# Side-chain replacements in a minibinder against ribonuclease VapC

The target was ribonuclease VapC: MILVDTSVWIDHLRIEDRTLAGLLNSGVVICHPFIIGEIALGSLRNRRRVIDALQGLASLPSVDDATVLSFIEQLGLGGRGIGYVDAHLMTAAAKTAGTTIWTRDRRLRNVAHELSLATPDNLLT

The starting minibinder was: MSEEERERERERLDREIAAVEALREPIFDEMLEVFGELQALKEEAEELGDEGAEYSREQVARMEARYIRKYRAQIDGLNPLLEPLRARRRAL

All structures and binding effects described here were computed; none were measured.

## Ile68→Met + Arg72→Ser

With Ile68→Met + Arg72→Ser, the binder's predicted affinity fell far below that of the starting design, the initial baseline. Both positions lay in the binder's second helix. Met68 still packed against target Leu115, as isoleucine had. Arg72 had hydrogen-bonded to the target backbone at Ala93 and Ala94 and rested against Leu117, whereas the short serine made no stable contact. That lost reach was the likelier cause.

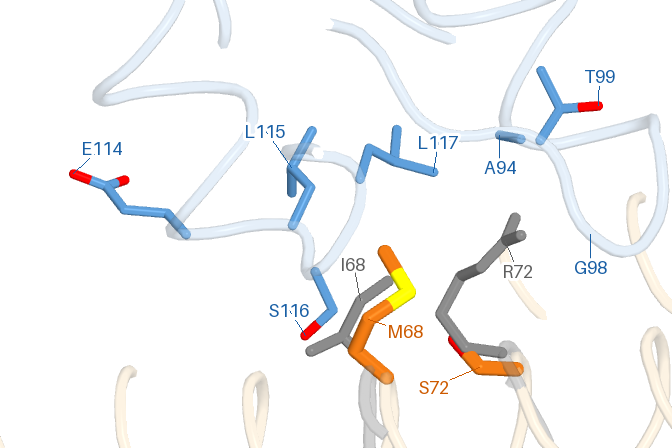
Arg72→Ser and Ile68→Met near target Ala94, Leu115 and Leu117, with old side chains gray, new ones orange and target residues blue. Each close-up shows one of several predicted models, with close polar atoms joined by dashes; only those that persist from model to model count as bonds in the text.

## Glu25→Asp + Tyr71→Phe

What Glu25→Asp + Tyr71→Phe did to modelled binding was weaken it. In the first helix, Asp25 preserved glutamate's salt bridge to target Lys95. In the second, Tyr71 had hydrogen-bonded to the backbone of target Ala94, but phenylalanine, lacking the hydroxyl, made no lasting contact. That loss probably outweighed the contacts gained elsewhere.

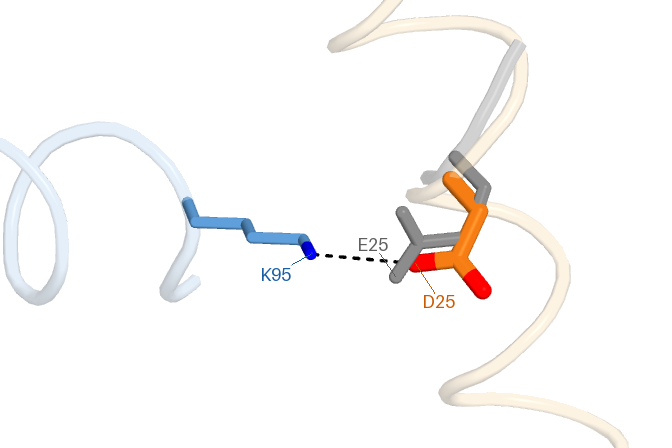
Glu25→Asp beside target Lys95.

## Leu32→Arg + Phe35→Met + Ile75→Val

The Leu32→Arg + Phe35→Met + Ile75→Val mutant was predicted to grip the target far less tightly, and it had no reliable bound pose. In the baseline, Leu32 had packed against target Ser70, Phe71 and Gln74, Phe35 against Leu75, and Ile75 against Ala97. Placing a charge against the target's aromatic ring and its neighbours may have been costly, although no replacement was tested alone.

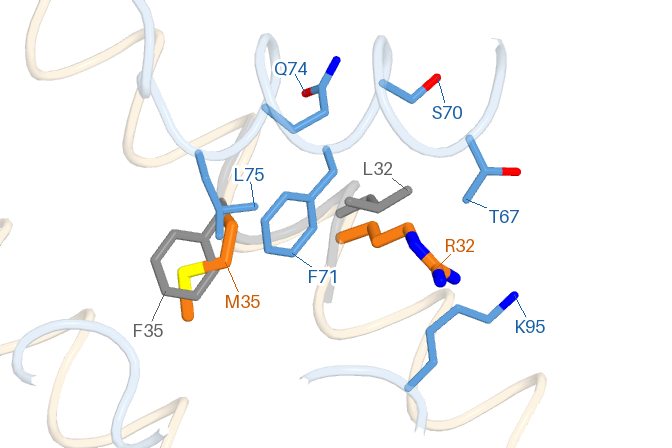
Leu32→Arg and Phe35→Met, overlaid on the baseline pose near target Phe71, Gln74 and Leu75.

## Ile68→His + Asn79→Trp

With Ile68→His + Asn79→Trp in place, the binder plausibly bound worse, according to the prediction. His68 kept the packing on target Leu115 and added a hydrogen bond to the Glu114 backbone. Trp79 lay against target Ala97, which asparagine had only grazed. These gains did not explain the decline, though binder Arg24 now sat close to target Lys95, a possible source of repulsion.

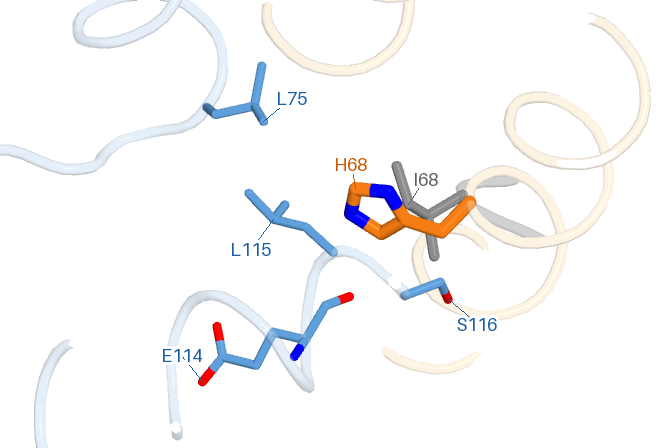
Ile68→His beside target Glu114 and Leu115.

## Glu25→Asp + Gly52→Arg + Asp76→Asn

With Glu25→Asp + Gly52→Arg + Asp76→Asn, computed affinity fell. Asp25 retained the salt bridge to target Lys95, and Asn76 retained aspartate's hydrogen bond to the Gly98 backbone. Neither residue at binder loop position 52 held a contact with the target. The contacts thus offered no explanation, but glycine tolerates backbone angles that arginine disfavors, so the loop may have been strained.

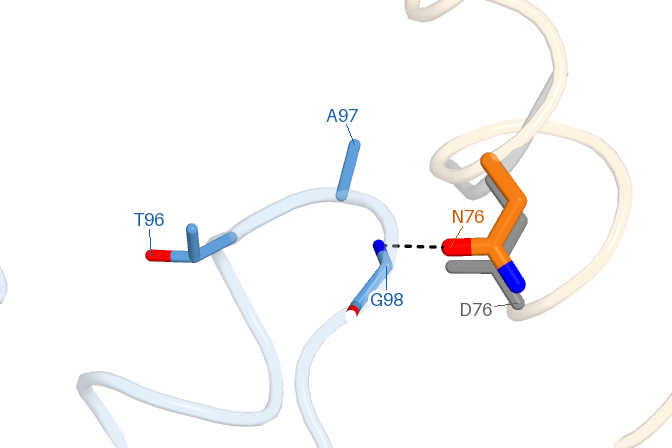
Asp76→Asn near target Ala97 and Gly98.

## Arg24→Gln + Phe28→Glu + Tyr71→Phe

The predicted effect of Arg24→Gln + Phe28→Glu + Tyr71→Phe was to weaken binding severely, leaving no dependable pose. Arg24 had only brushed target Lys95, but Phe28 had nestled among Thr67, Phe71, Thr91 and Lys95. A carboxylate would be hard to bury there, and it probably compounded the removal of the binder's Tyr71 hydroxyl.

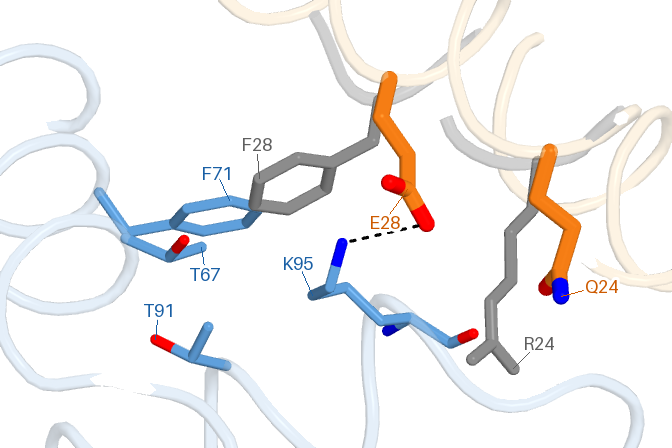
Phe28→Glu and Arg24→Gln near target Thr67, Phe71, Thr91 and Lys95.

## Arg24→Gly + Leu78→Phe

The Arg24→Gly + Leu78→Phe form gripped the target more tightly in the model and became the baseline. Gly24 gave up arginine's marginal contact with target Lys95. Phe78 just reached target Ala97, where leucine had made no steady contact, while binder Leu32 lost its packing on Ser70. Removing a positive charge near the lysine may have helped, but the contacts alone explained little.

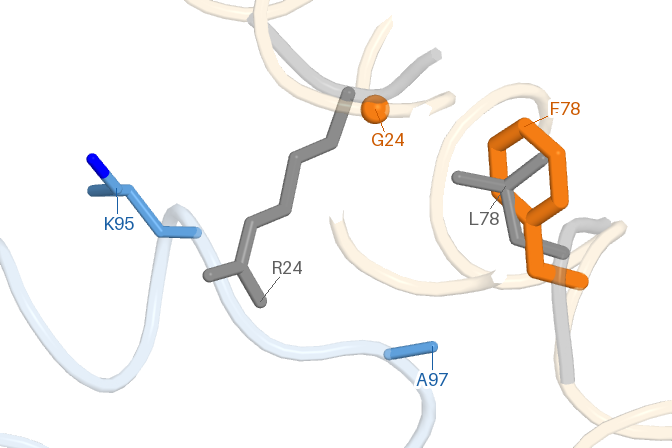
Arg24→Gly and Leu78→Phe with target Lys95 and Ala97.

## Glu25→Asp + Ile75→Leu

Carrying Glu25→Asp + Ile75→Leu, the binder was expected to bind about as well as before, so the baseline stood. The salt bridge to target Lys95 persisted, and Leu75 packed on Thr96 as well as isoleucine's partner, Ala97. Binder Arg72 and Arg90 also picked up contacts. Both replacements conserved the original chemistry, and the extra contacts brought no evident benefit.

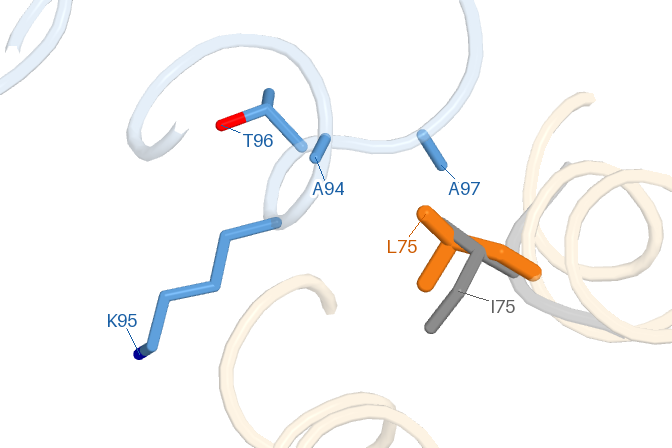
Ile75→Leu beside target Thr96 and Ala97.

## Glu21→Val + Phe35→Met

With Glu21→Val + Phe35→Met, predicted affinity rose, and this mutant became the baseline. Both positions lay in the first helix. Val21 lightly touched target Lys95, whereas glutamate had no steady partner, and Met35 took over the packing on Leu75. Binder Arg72 gained a hydrogen bond to the Thr96 backbone, while Met31 loosened from Leu75. A nonpolar residue at 21 or a more flexible one at 35 could have been responsible.

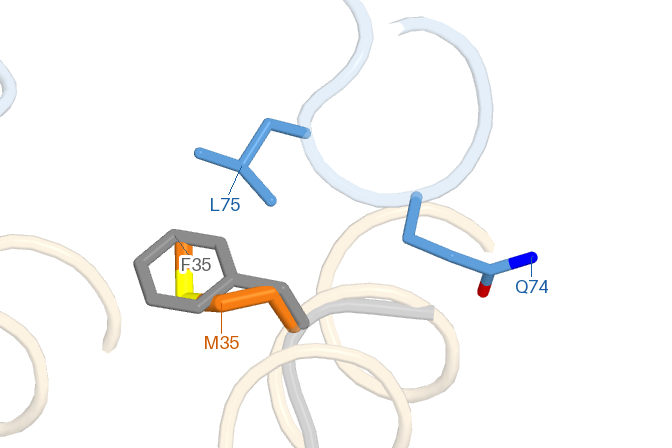
Phe35→Met beside target Gln74 and Leu75.

## Tyr71→His + Arg90→Lys

What Tyr71→His + Arg90→Lys did to computed binding was weaken it greatly. His71 lost the hydrogen bond to target Ala94, and Lys90 lost arginine's faint contacts with Met1 and Gly27. The binder shifted, and its first helix gave up the Lys95 salt bridge and a backbone hydrogen bond to target Gln74. Histidine can donate a hydrogen bond, but it probably lacked tyrosine's reach.

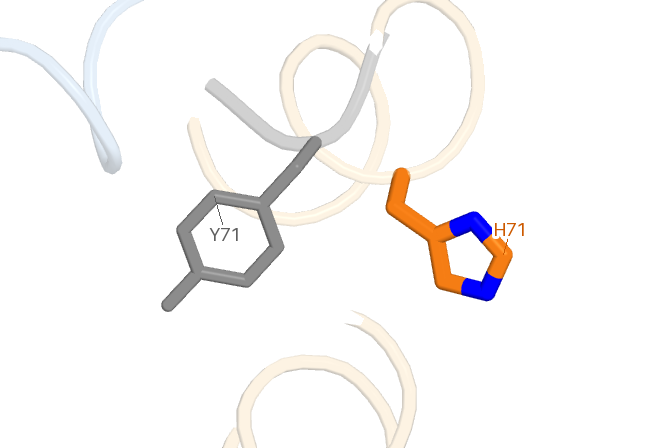
Tyr71→His, with the baseline binder overlaid on the mutant's pose.

## Met31→Gln + Arg72→Ser + Asn79→Gly

The Met31→Gln + Arg72→Ser + Asn79→Gly mutant had a far weaker predicted grip and no trustworthy pose. Met31 had only skimmed target Phe71 and Leu75, and Asn79 had skimmed Ala97 and Gly98. Arg72, however, had bonded to the backbone of Ala93, Ala94 and Thr96 and packed on Ser116 and Leu117. Its removal was again the leading suspect, though glycine could also have destabilized the helix.

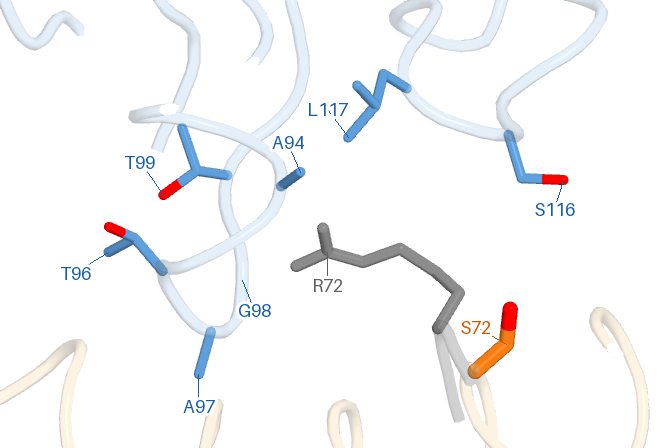
Arg72→Ser, overlaid on the baseline pose near target Ala94, Thr96, Ser116 and Leu117.

## Met31→Ile + Leu82→Val

With Met31→Ile + Leu82→Val in place, the prediction pointed to much poorer binding, and the pose was uncertain. Met31 had lain at the fringe of target Phe71 and Leu75, and Leu82 at the fringe of Thr96 and Ala97. Such light contacts did not account for so large a loss. Both new residues were β-branched and may have disturbed the binder's own helices.

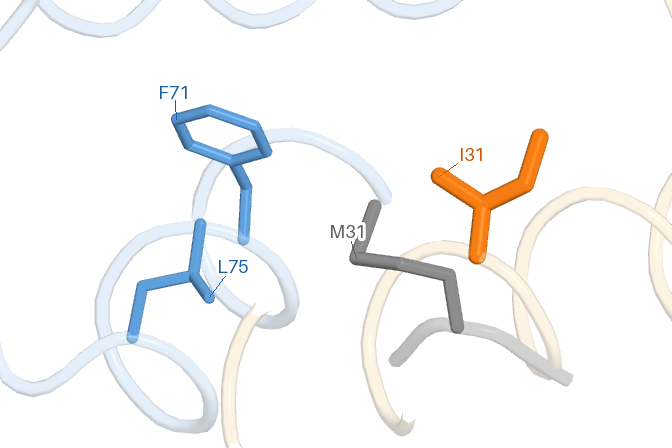
Met31→Ile near target Phe71 and Leu75.

## Phe28→Gln + Ile68→Val

With Phe28→Gln + Ile68→Val, modelled affinity dropped steeply, and no convincing pose emerged. Phe28 had packed against target Thr67, Phe71 and Lys95, and Ile68 against Leu115. Glutamine was uncharged, yet this mutant fared as the one with Glu28 had. That suggested a need for nonpolar bulk at 28, although the smaller Val68 could have contributed.

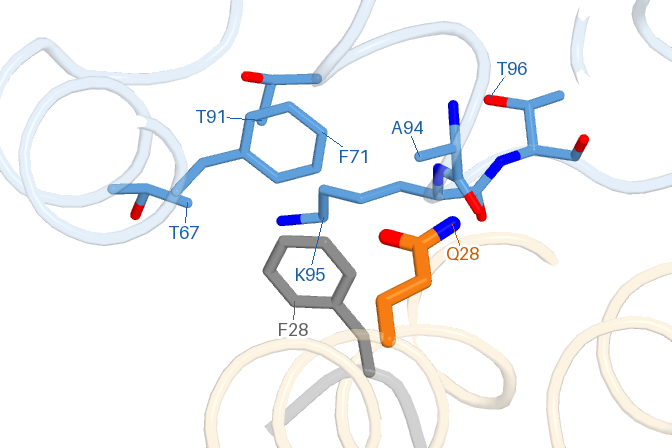
Phe28→Gln, overlaid on the baseline pose near target Thr67, Phe71 and Lys95.

## Glu25→Asp + Asp76→Asn + Phe78→Leu

The computed effect of Glu25→Asp + Asp76→Asn + Phe78→Leu was to strengthen binding, and the mutant became the baseline. The salt bridge to target Lys95, the hydrogen bond to Gly98 and the light touch on Ala97 all survived. Binder Arg72 gained a hydrogen bond to the Thr99 backbone, but the source of the improvement remained unclear.

Asp25 and Asn76 had earlier accompanied a predicted decline, which cast suspicion on Gly52→Arg, although the background had since changed. Restoring Leu78 also suggested that Phe78 was dispensable.

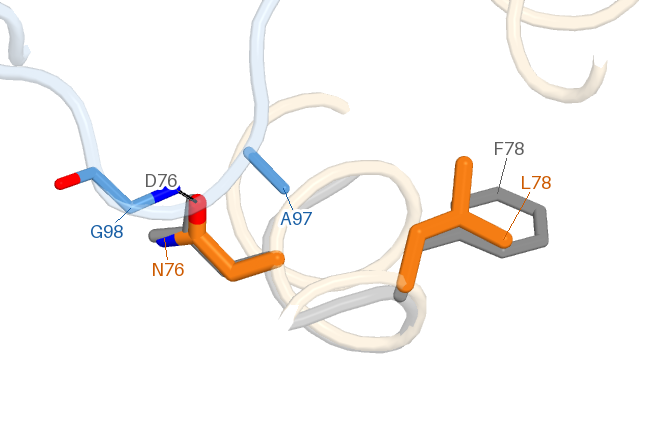
Asp76→Asn and Phe78→Leu near target Ala97 and Gly98.

## Arg72→Lys + Ile75→Lys

The Arg72→Lys + Ile75→Lys form held the target much less tightly in the model. Lys72 packed on target Ser116 but lost arginine's hydrogen bonds to Ala93, Ala94 and Thr99. Lys75 traded the packing on Ala97 for a bond to the Ala93 backbone, and binder Asn76 let go of Gly98. Positive charge alone seemed insufficient at 72, perhaps because arginine's broad guanidinium group can bridge backbone carbonyls more readily than an amine can.

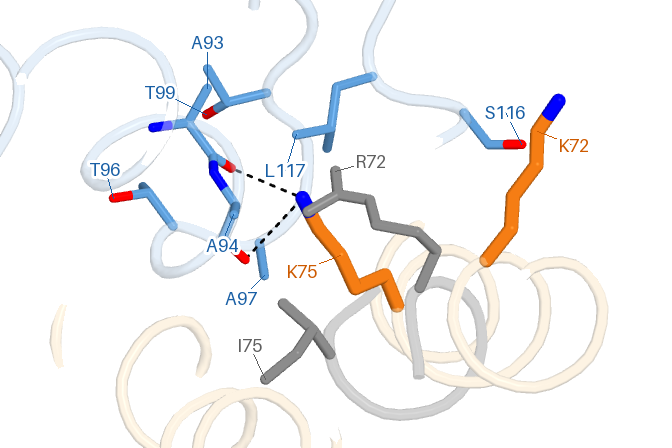
Arg72→Lys and Ile75→Lys near target Ala93, Ala94, Ala97 and Ser116.

## Tyr71→Arg + Arg72→Glu

Bearing Tyr71→Arg + Arg72→Glu, the binder was expected to bind worse. Glu72, unable to donate hydrogen bonds through its carboxylate, had no stable contact. Arg71 gave up tyrosine's bond to target Ala94, instead bonding to the Ser116 backbone and packing on Ser116 and Leu117. The pose shifted, separating binder Ile68 from Leu115 and Asn76 from Gly98. The relocated arginine apparently compensated only in part.

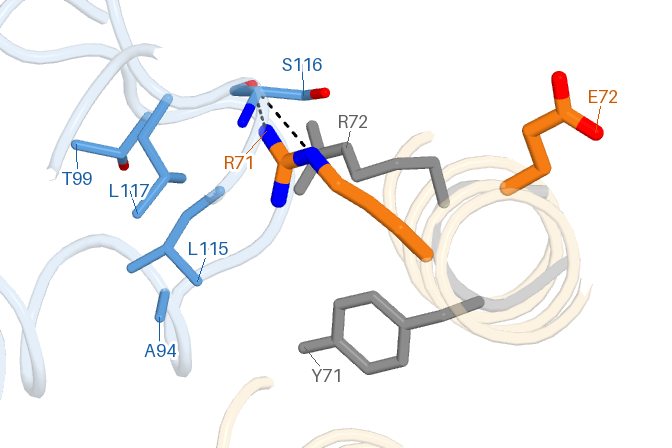
Arg72→Glu and Tyr71→Arg near target Ala94, Ser116 and Leu117, with the baseline binder overlaid on the mutant's pose.

## The resulting design

The best design carried Glu21→Val + Arg24→Gly + Glu25→Asp + Phe35→Met + Asp76→Asn. It was predicted to bind far better than the starting design, with a confidently modelled interface.

Its sequence was: MSEEERERERERLDREIAAVVALGDPIFDEMLEVMGELQALKEEAEELGDEGAEYSREQVARMEARYIRKYRAQINGLNPLLEPLRARRRAL

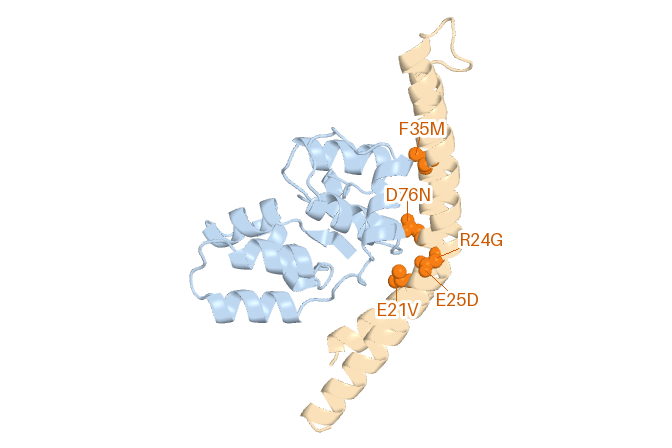
The whole final complex, with the target pale blue, the binder pale orange and side chains that differ from the start as orange spheres.

## What the predictions favored against VapC

On the binder's first helix, the predictions favored nonpolar packing: Phe28 against target Thr67, Phe71 and Lys95, Leu32 against Phe71 and Gln74, and Met35 against Leu75. Val21 ended up against target Pro61 and Thr96. Either acid at binder position 25 paired with Lys95, and the best design had no positive charge at 24.

On the second helix, they favored side chains able to hydrogen-bond to the target's backbone: Tyr71 to Ala94, Arg72 to Ala93, Ala94 and Thr99, and asparagine or aspartate at 76 to Gly98. Nonpolar support came from Ile68 on target Leu115 and from isoleucine or leucine at 75 on Ala97.

The predictions disfavored mutants that replaced Tyr71 or Arg72, put polar or charged residues at 28, 32 or 75, replaced the loop's Gly52, or introduced β-branching at 31 and 82 together. Because replacements always came in groups, each positional preference remained an inference.